The target is an adenylate/guanylate cyclase domain-containing protein from Rhodocyclales, possibly just one domain of it. The site combines a hydrophobic helical surface, edged with acidic side chains, with a neighboring loop and strand.

Target sequence: MNSVPSSRTAECVVLFADLAGSTQLYERLGNREAFARVDRCLKAMQAVVVGNGGRVVKLTGDGLMAVFAEPGPVVDATIGITFEIGELRSGSDAPMDIRVGFHYGPVLENEDDVFGETVNIAARLCELASPGRALTTSETAARLSRGKQRVLRQLPSRPLKGINRPIELWELVCDDVGKVTAVFEGFDLGQASHELHLGFGDRQWTLCESSPSLSIGRERTCDVPLRDELSSRRHCYIEERNGKFALVDCSSNGTFVTSSDGRTVILHREELVLVDSGWITFGQPRGPGVAELSYRCSVELAPQALYR

The starting minibinder: SIDDMQKEAYMEILKVERDVHDEEERKRLQKILQEKAKRIAEAIQRQPKPDPKAILVIKLLMRMIRKLV

Structure prediction before any mutation:
């Protein structure tokens, strides 16, 4: 009689990280150089996982699967992996980037491996993430300190392939100031000044704590007047919230946000914290002849505040 | 017109003065970030086992400094 391998039920965070564009790397550089670069990236990722108290379960071709006991260290590891891969690709004509997905939940441990829905969710998040981005879930975010939650933004819920319920998504996207304060929560970088720079046609706006809101719509009293019939009279607004800028949809046909990487999020009476840069269109997707509001997030450090 | 030429010359002076100010602020910020990174590095050297979080913060600070240059 064959013995049944031992197994245990546990709760942990499962992380998947993979190199986006690695197939094209082999095509561009040839097998020897591409293999060497992938190997260096995989070794760097493993070192970061272990250094943050995680365990590498296995390599997954041009990526890895890891487990952590707690979500906080996973955020630190994700920031570290993204940093190290960025440094390794510097000065290269064949850029790679990293995608990360992580999720907290129950797993079935069997010696060296883990199984279950938590693993499947984490894998799907990694596949869904844009290159250079990391996705997680509300279950995971709820277990983070407030400081680490600040480097996450909530996305509209969506179904994942093979998961029978909609999953509430969060994205880890922050500037280097946010990364420092998330990793070293007691470290004082001084006071940060967060701004949102917006452009529509020839007009520009800068939102900040002292100028915190912008209304957008066909109504003449809106700060950004729209003319397209697909837009609503009071279509949406942007407001400052503790150093972040939330776009809030109030429209009939939705508000479309296209990130600088080309991906689109559609808001249907929903909201989204704006990050990095991109374009907003009203009632229709971005395209030729469509009026668009450009946006760019920036953070400025005040030199006097850095000493206080 | 003469008025237009004077206005254009004044705007060029203001642009140059703004560029000099921005350069000075960038250098000040660079020095502050360098000093913070140096203090963390000195603290790590006194530890028998380097803290991975502190190392990552130093690396992030150095990247912020490079972006200012």
């Amino acid at each position: 009689m064959n013995s049944v391998p031992s197994s245990r039920t546990a709760e942990c965070v499962v992380l998947f990280a993979d190199l986006a564009g690695s197939t094209q790397l082999y095509e561009r550089l040839g097998n020897r150089e591409a293999f060497a670069r992938v190997d260096r990236c995989l070794k760097a990722m493993q070192a970061v996982v272990v250094g943050n108290g995680g365990r590498v379960v296995k390599l997954t071709g041009d990526g890895l699967m890891a487990v952590f006991a707690e979500p906080g260290p996973v955020v630190d590891a994700t920031i570290g992996i993204t940093f190290e891969i960025g440094e390794l690709r510097s000065g290269s004509d064949a850029p790679m980037d990293i995608r990360v997905g992580f999720h907290y939940g129950p797993v079935l441990e069997n010696e060296d491996d883990v199984f279950g829905e938590t693993v499947n969710i984490a894998a799907r998040l990694c596949e869904l993430a844009s290159p250079g981005r990391a996705l997680t879930t509300s279950e995971t975010a709820a277990r983070l300190s407030r400081g680490k939650q600040r480097v996450l933004r909530q996305l509209p819920s969506r179904p994942l392939k093979g998961i029978n319920r909609p999953i509430e998504l969060w994205e880890l996207v922050c500037d280097d100031v946010g990364k420092v304060t998330a990793v070293f929560e007691g470290f004082d970088l001084g006071q940060a000044s967060h701004e949102l720079h917006l452009g529509f046609g020839d007009r520009q706006w800068t939102l900040c704590e002292s100028s915190p809101s912008l209304s957008i719509g066909r109504e003449r009293t809106c700060d950004v007047p729209l003319r397209d019939e697909l837009s609503s009279r009071r279509h949406c607004y942007i407001e400052e919230r503790n150093g972040k800028f939330a776009l809030v949809d109030c429209s009939s046909n939705g508000t479309f946000v296209t990130s600088s990487d080309g991906r689109t999020v559609i808001l249907h009476r929903e909201e989204l914290v704006l990050v990095d840069s991109g374009w907003i269109t009203f009632g229709q997707p971005r395209g030729p002849g469509v009026a668009e509001l450009s946006y760019r997030c920036s953070v400025e450090l005040a030199p006097q505040a850095l000493y206080r | 017109s003469i008025d237009d030429m004077q206005k254009e010359a004044y705007m060029e002076i203001l642009k140059v003065e703004r560029d000099v100010h921005d350069e000075e602020e960038r250098k000040r910020l660079q020095k502050i970030l360098q000093e913070k990174a140096k203090r963390i590095a000195e603290a790590i050297q006194r530890q028998p086992k380097p803290d991975p979080k502190a190392i990552l913060v130093i690396k992030l600070l150095m990247r912020m400094i490079r972006k200012l240059v």

All structures and binding effects here are computed, and nothing has been measured. The binder has 69 residues; any residue I name with a higher number is the target's, and the rest are the binder's. Each round is compared with the parent sequence, meaning the best design so far.

Round 1 tries L33F, K59P and L60V, and the prediction is strongly unfavorable. In the parent, K59 pairs with target E84, L60 rests on F83, K179 and V180, and L33 only grazes the target. The variant has no reliable pose. Proline inside helix 3 is my suspect, though the changes aren't separated.

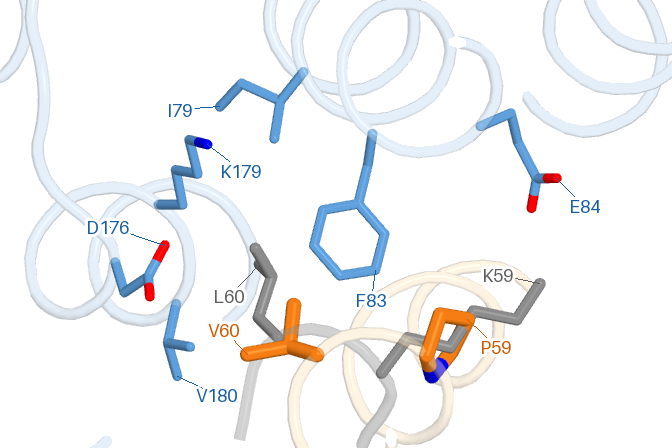
L60V and K59P near target F83, E84 and V180, with old side chains gray, new ones orange and target residues blue. Here and below, any dashes link polar atoms that lie close in one sampled model; the text goes by what most predictions agree on, which may be fewer bonds.

For round 2's L29I, V57A and R63K variant, predicted binding is worse. L29 normally touches target L301, V57 covers V183 and F184, and R63 lies on F83 while pairing with D176. The model can't place this variant confidently, but alanine plausibly covers too little, and lysine lacks arginine's flat charged group.

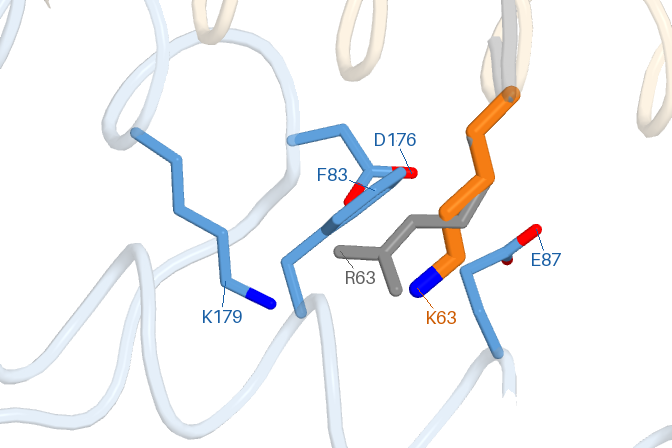
R63K among target F83, E87, D176 and K179.

Here's my read on A54L and R66M in round 3: probably a large loss in predicted affinity. A54 has no steady contact, while R66 forms a salt bridge with target E87 that methionine cannot make. Either lost charge or added bulk could matter; there is no trustworthy pose to check.

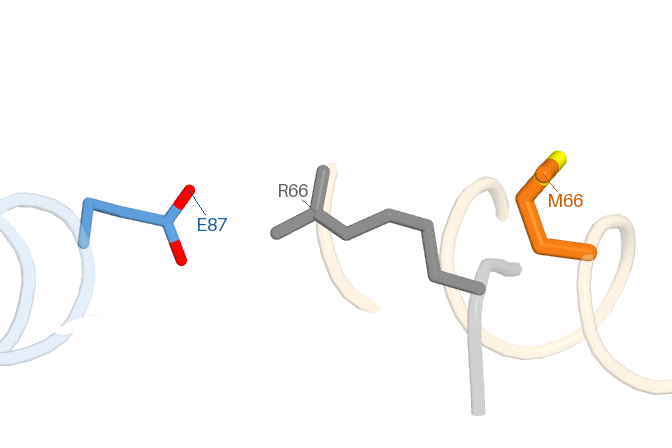
R66M beside target E87, with the variant laid onto the parent's pose.

Honestly, round 4's L56I and K59N mutant looks like a big step backward in the model. The parent's L56 sits against target G80, F83 and V183, and K59 reaches E84. The new placement is uncertain, but isoleucine branches closer to the backbone and asparagine is short and neutral, so both could fit poorly.

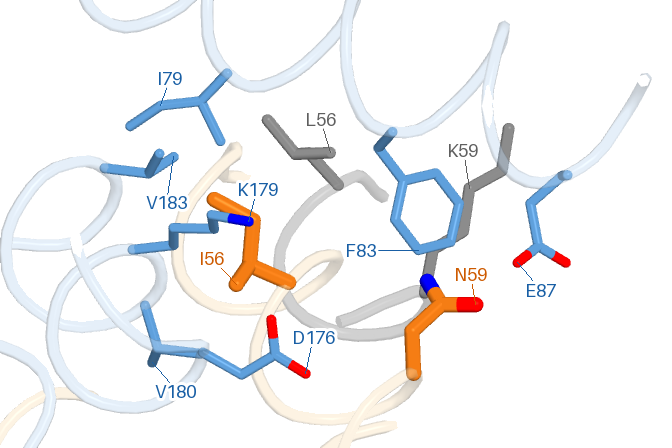
L56I and K59N laid onto the parent's pose, near target I79, F83 and V183.

Round 5 brings Q6M and E17R, which compute as strongly favorable. Neither helix 1 position had a steady contact. Now M6 packs against target F184 and F187, a natural setting for a flexible nonpolar side chain, and R17 hydrogen-bonds to the V299 backbone.

The pose also shifts: binder D3, K7 and Y10 gain contacts while L29, I32 and K36 lose theirs. Helix 1 seems to take over from helix 2, though I can't credit either change alone. Both enter the parent sequence.

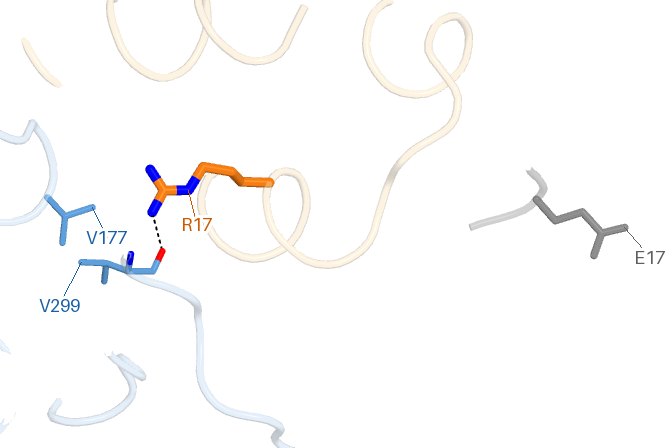
E17R near target V177 and V299, with the old binder laid onto the new pose.

With D3E and D19E in round 6, the interface is predicted to bind better. Position 3 touches target F184 either way, and position 19 has no steady partner. Elsewhere, R18 loses a backbone hydrogen bond to A302, and V57 leaves F187. The contacts don't explain the gain, although glutamate does favor helices more than aspartate. Both changes carry forward.

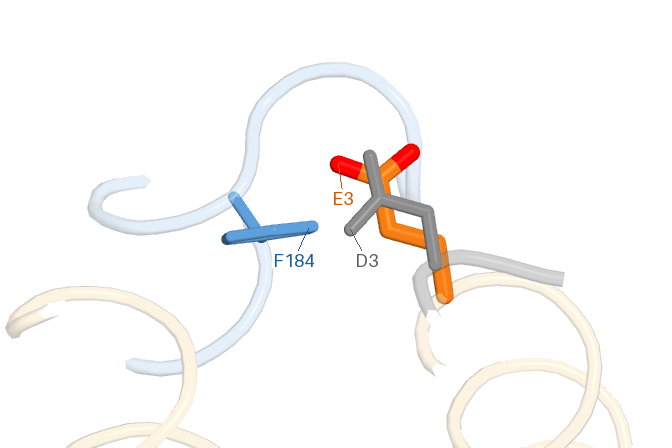
D3E next to target F184.

My read on round 7's M11I, R63Y and M64H: probably much weaker modelled affinity. M11 packed against target L189, whereas I11 only brushes L301. H64 still touches D176 and Y63 keeps F83, but the salt bridges from positions 63 and 67 to D176 both vanish. Leaving that acid without either partner may outweigh the new contacts at Y10 and R18.

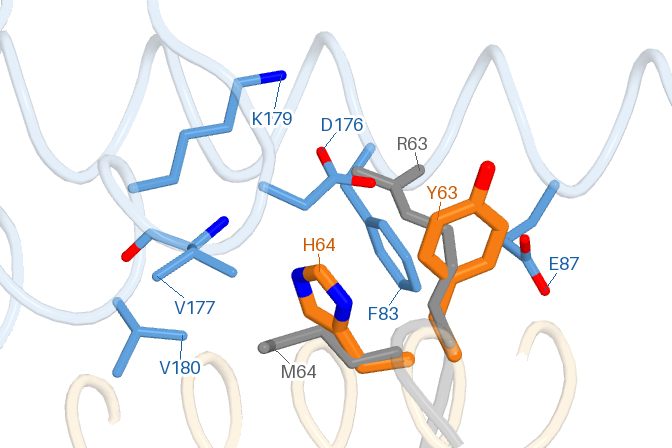
R63Y and M64H around target F83, E87 and D176.

The K7R and L56R mutant of round 8 looks like a major setback in the prediction. In the parent, K7 lies on target F187, and L56 nestles against I79, G80 and V183. No dependable pose emerges. I suspect that nonpolar patch accommodates a long, charged arginine badly.

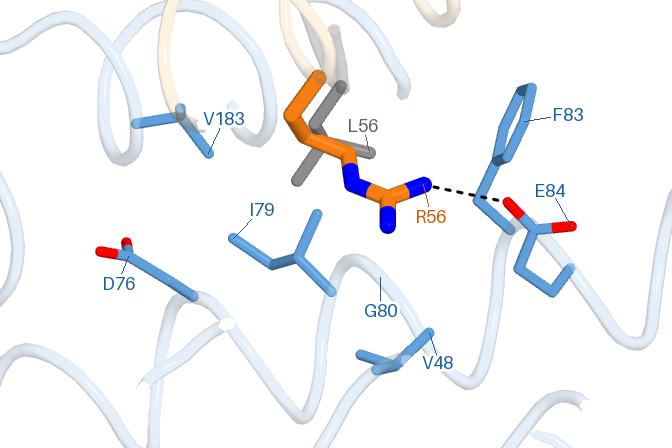
L56R near target I79, G80, F83 and V183.

Round 9 combines K15R, K59R and K67N, and the computed effect is unfavorable. Position 15 has no steady contact either way, and R59 keeps target F83 and E84. N67 gives up the salt bridge to D176, which is the visible loss but not necessarily the cause.

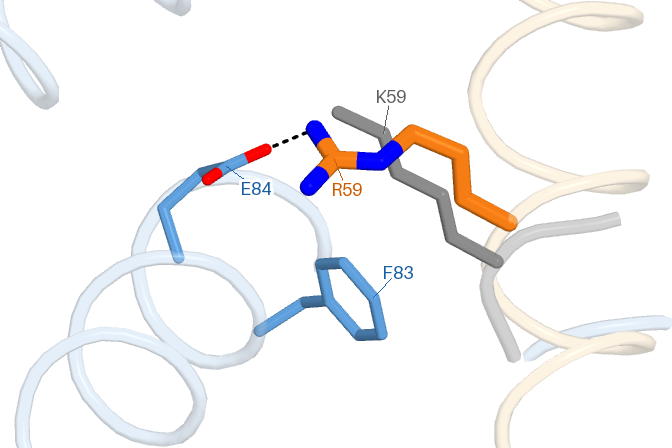
K59R beside target F83 and E84.

For the K7N, Y10L and L60I variant in round 10, modelled binding is better. N7 keeps target F187 and adds a hydrogen bond to the D188 backbone. L10 holds V180 and F187 and also reaches L189, while I60 retains F83, K179 and V180 and adds D176.

Farther along, K15 meets L301 and R18 pairs with E195 and E300, although L56 loses I79. Smaller side chains may let helix 1 settle more snugly. All three changes join the parent sequence.

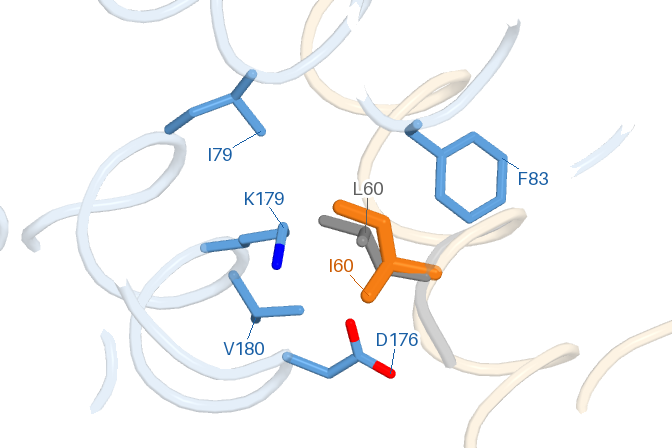
L60I among target F83, D176, K179 and V180.

Here's my read on N7L and K67Y in round 11: probably no real difference in predicted affinity. L7 stays on target F187 without the D188 hydrogen bond, and Y67 loses the D176 salt bridge. Neither polar link seems essential, so the K67 bridge alone may not explain round 9. The parent stays as it is.

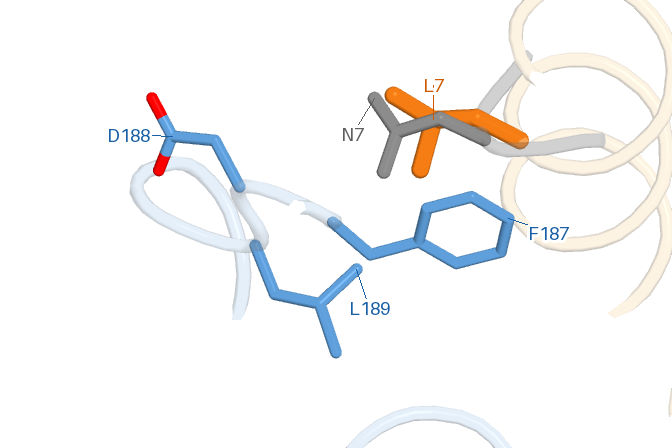
N7L alongside target F187, D188 and L189.

Round 12's L14F, K15E and I60L mutant looks like a long step backward computationally. The parent's L14 and K15 both lean on target L301, and the variant can't be placed reliably. Leucine at 60 served in earlier parents, so I suspect the bulky ring at 14 or the negative charge at 15, given the nearby acid E300.

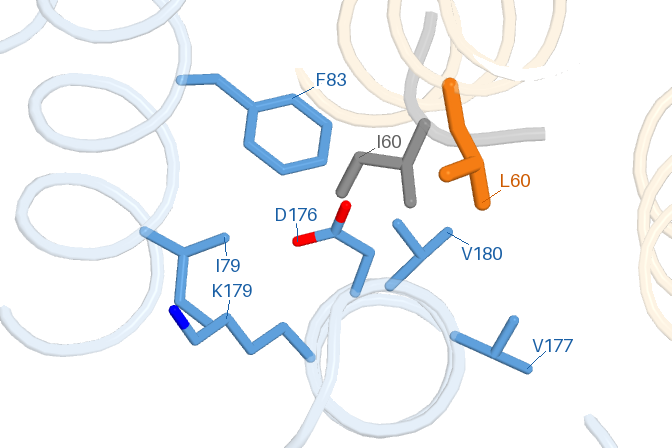
I60L near target F83, K179 and V180.

In round 13, E3R, L14R and D51Q are predicted to be unfavorable. R3 keeps target F184 and adds F187 and a hydrogen bond to the E185 backbone, while position 51 still only skims F184. R14 trades L301 for V177, and M6, L10 and K15 each lose a packing contact. That lost nonpolar packing may outweigh the additions.

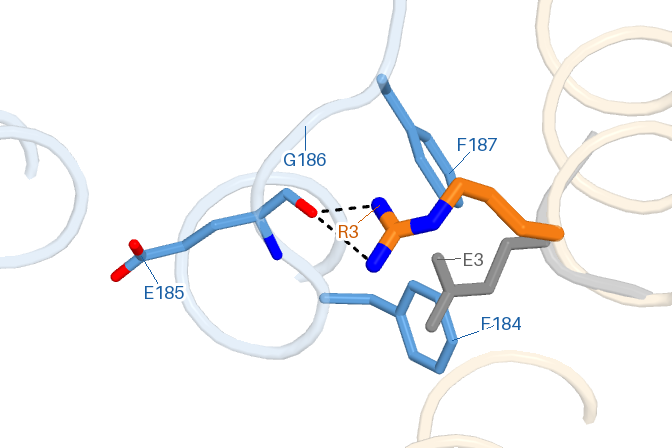
E3R by target F184, E185 and F187.

With E3Q and N7L in round 14, the interface is expected to bind about the same. Q3 adds target F187 to its F184 contact, while L7 again drops the D188 hydrogen bond. M6 also loses F187, and R18 loses E195. Positions 3 and 7 seem fairly tolerant, but neither change is kept.

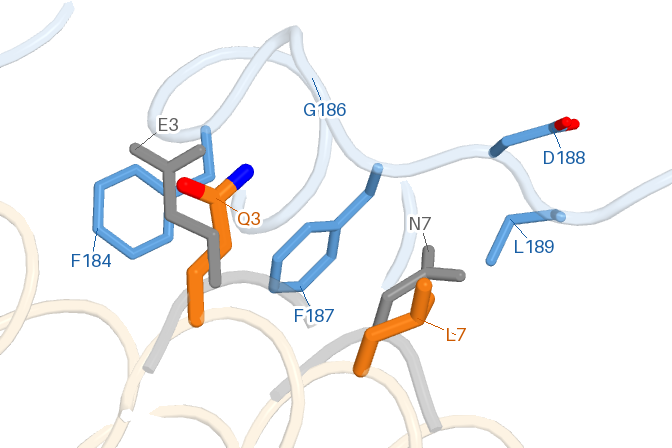
E3Q and N7L near target F184, F187 and D188.

My read on L10P and K15R in round 15: probably a steep drop in computed affinity. Position 10 loses target V180, F187 and L189, and position 15 loses L301. The pose shifts, with E3 and M6 letting go and helix 2 returning to the target. Proline likely disrupts helix 1, since it cannot donate a backbone hydrogen bond.

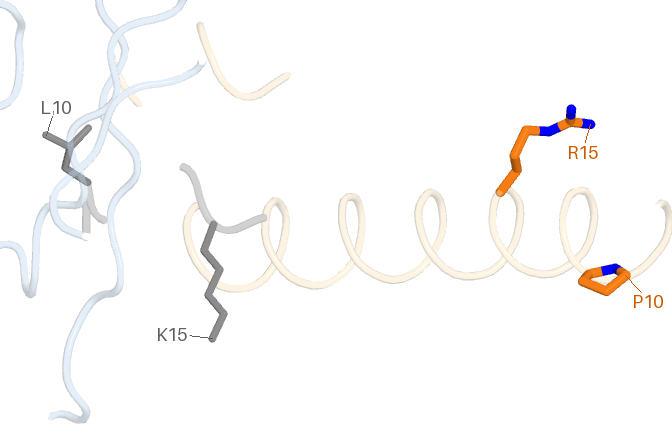
L10P and K15R, with the old binder laid onto the new pose and no target residue close enough to draw.

Honestly, round 16's M6K, K53R and L56Q mutant looks far worse in the model. K6 keeps target F187 and R53 keeps V183, but both lose F184. Q56 touches G80 and V183 and hydrogen-bonds to the D76 backbone, yet leaves F83. Polar replacements at 6 and 56 seem poor partners for these aromatic rings.

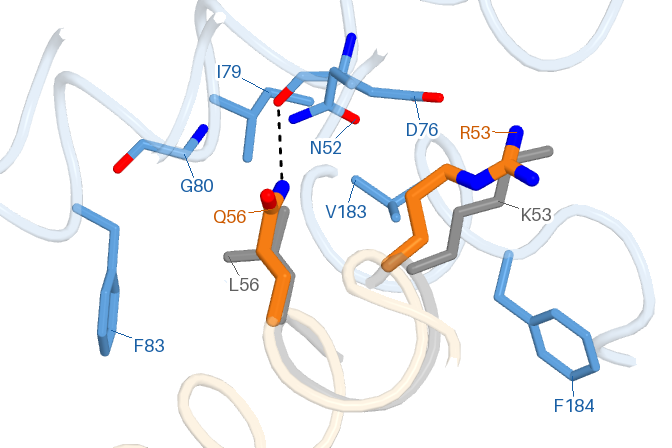
L56Q and K53R around target D76, F83, V183 and F184.

The best design overall comes from round 10. It carries D3E, Q6M, K7N, Y10L, E17R, D19E and L60I, and has a confidently modelled interface that is predicted to be far better than the starting one.

Its sequence: SIEDMMNEALMEILKVRREVHDEEERKRLQKILQEKAKRIAEAIQRQPKPDPKAILVIKILMRMIRKLV

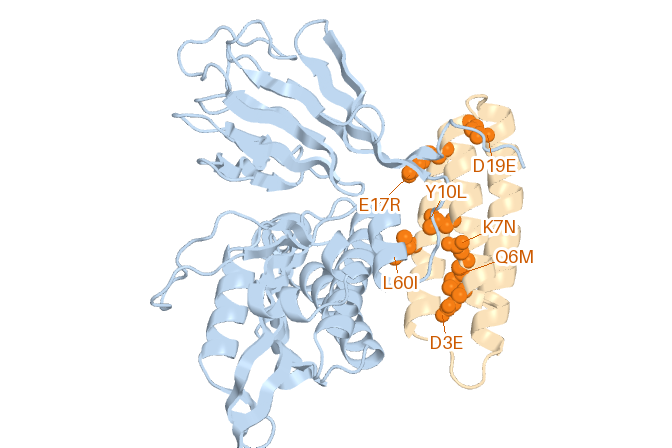
The final complex, with the target pale blue, the binder pale orange and side chains that differ from the start as orange spheres.

The predictions favor a binder that engages this target through helices 1 and 3. On helix 1, that means nonpolar M6, L10, M11 and L14 covering target V180, F184, F187, L189 and L301, with arginines at 17 and 18 for the strand backbone and the acids E195 and E300. Positions 3 and 7 allow more variety.

On helix 3, they favor aliphatic L56, V57 and I60 over target F83, V180 and V183, bordered by positive side chains at 59, 63 and 66 for E84, D176 and E87. K67 appears more negotiable.

Because the changes always came in groups, the things to avoid are inferences: proline within either contacting helix, charged or polar residues at 6, 14 and 56, reshaping the leucines at 14 and 56, and removing the positive charges at 59, 63 and 66.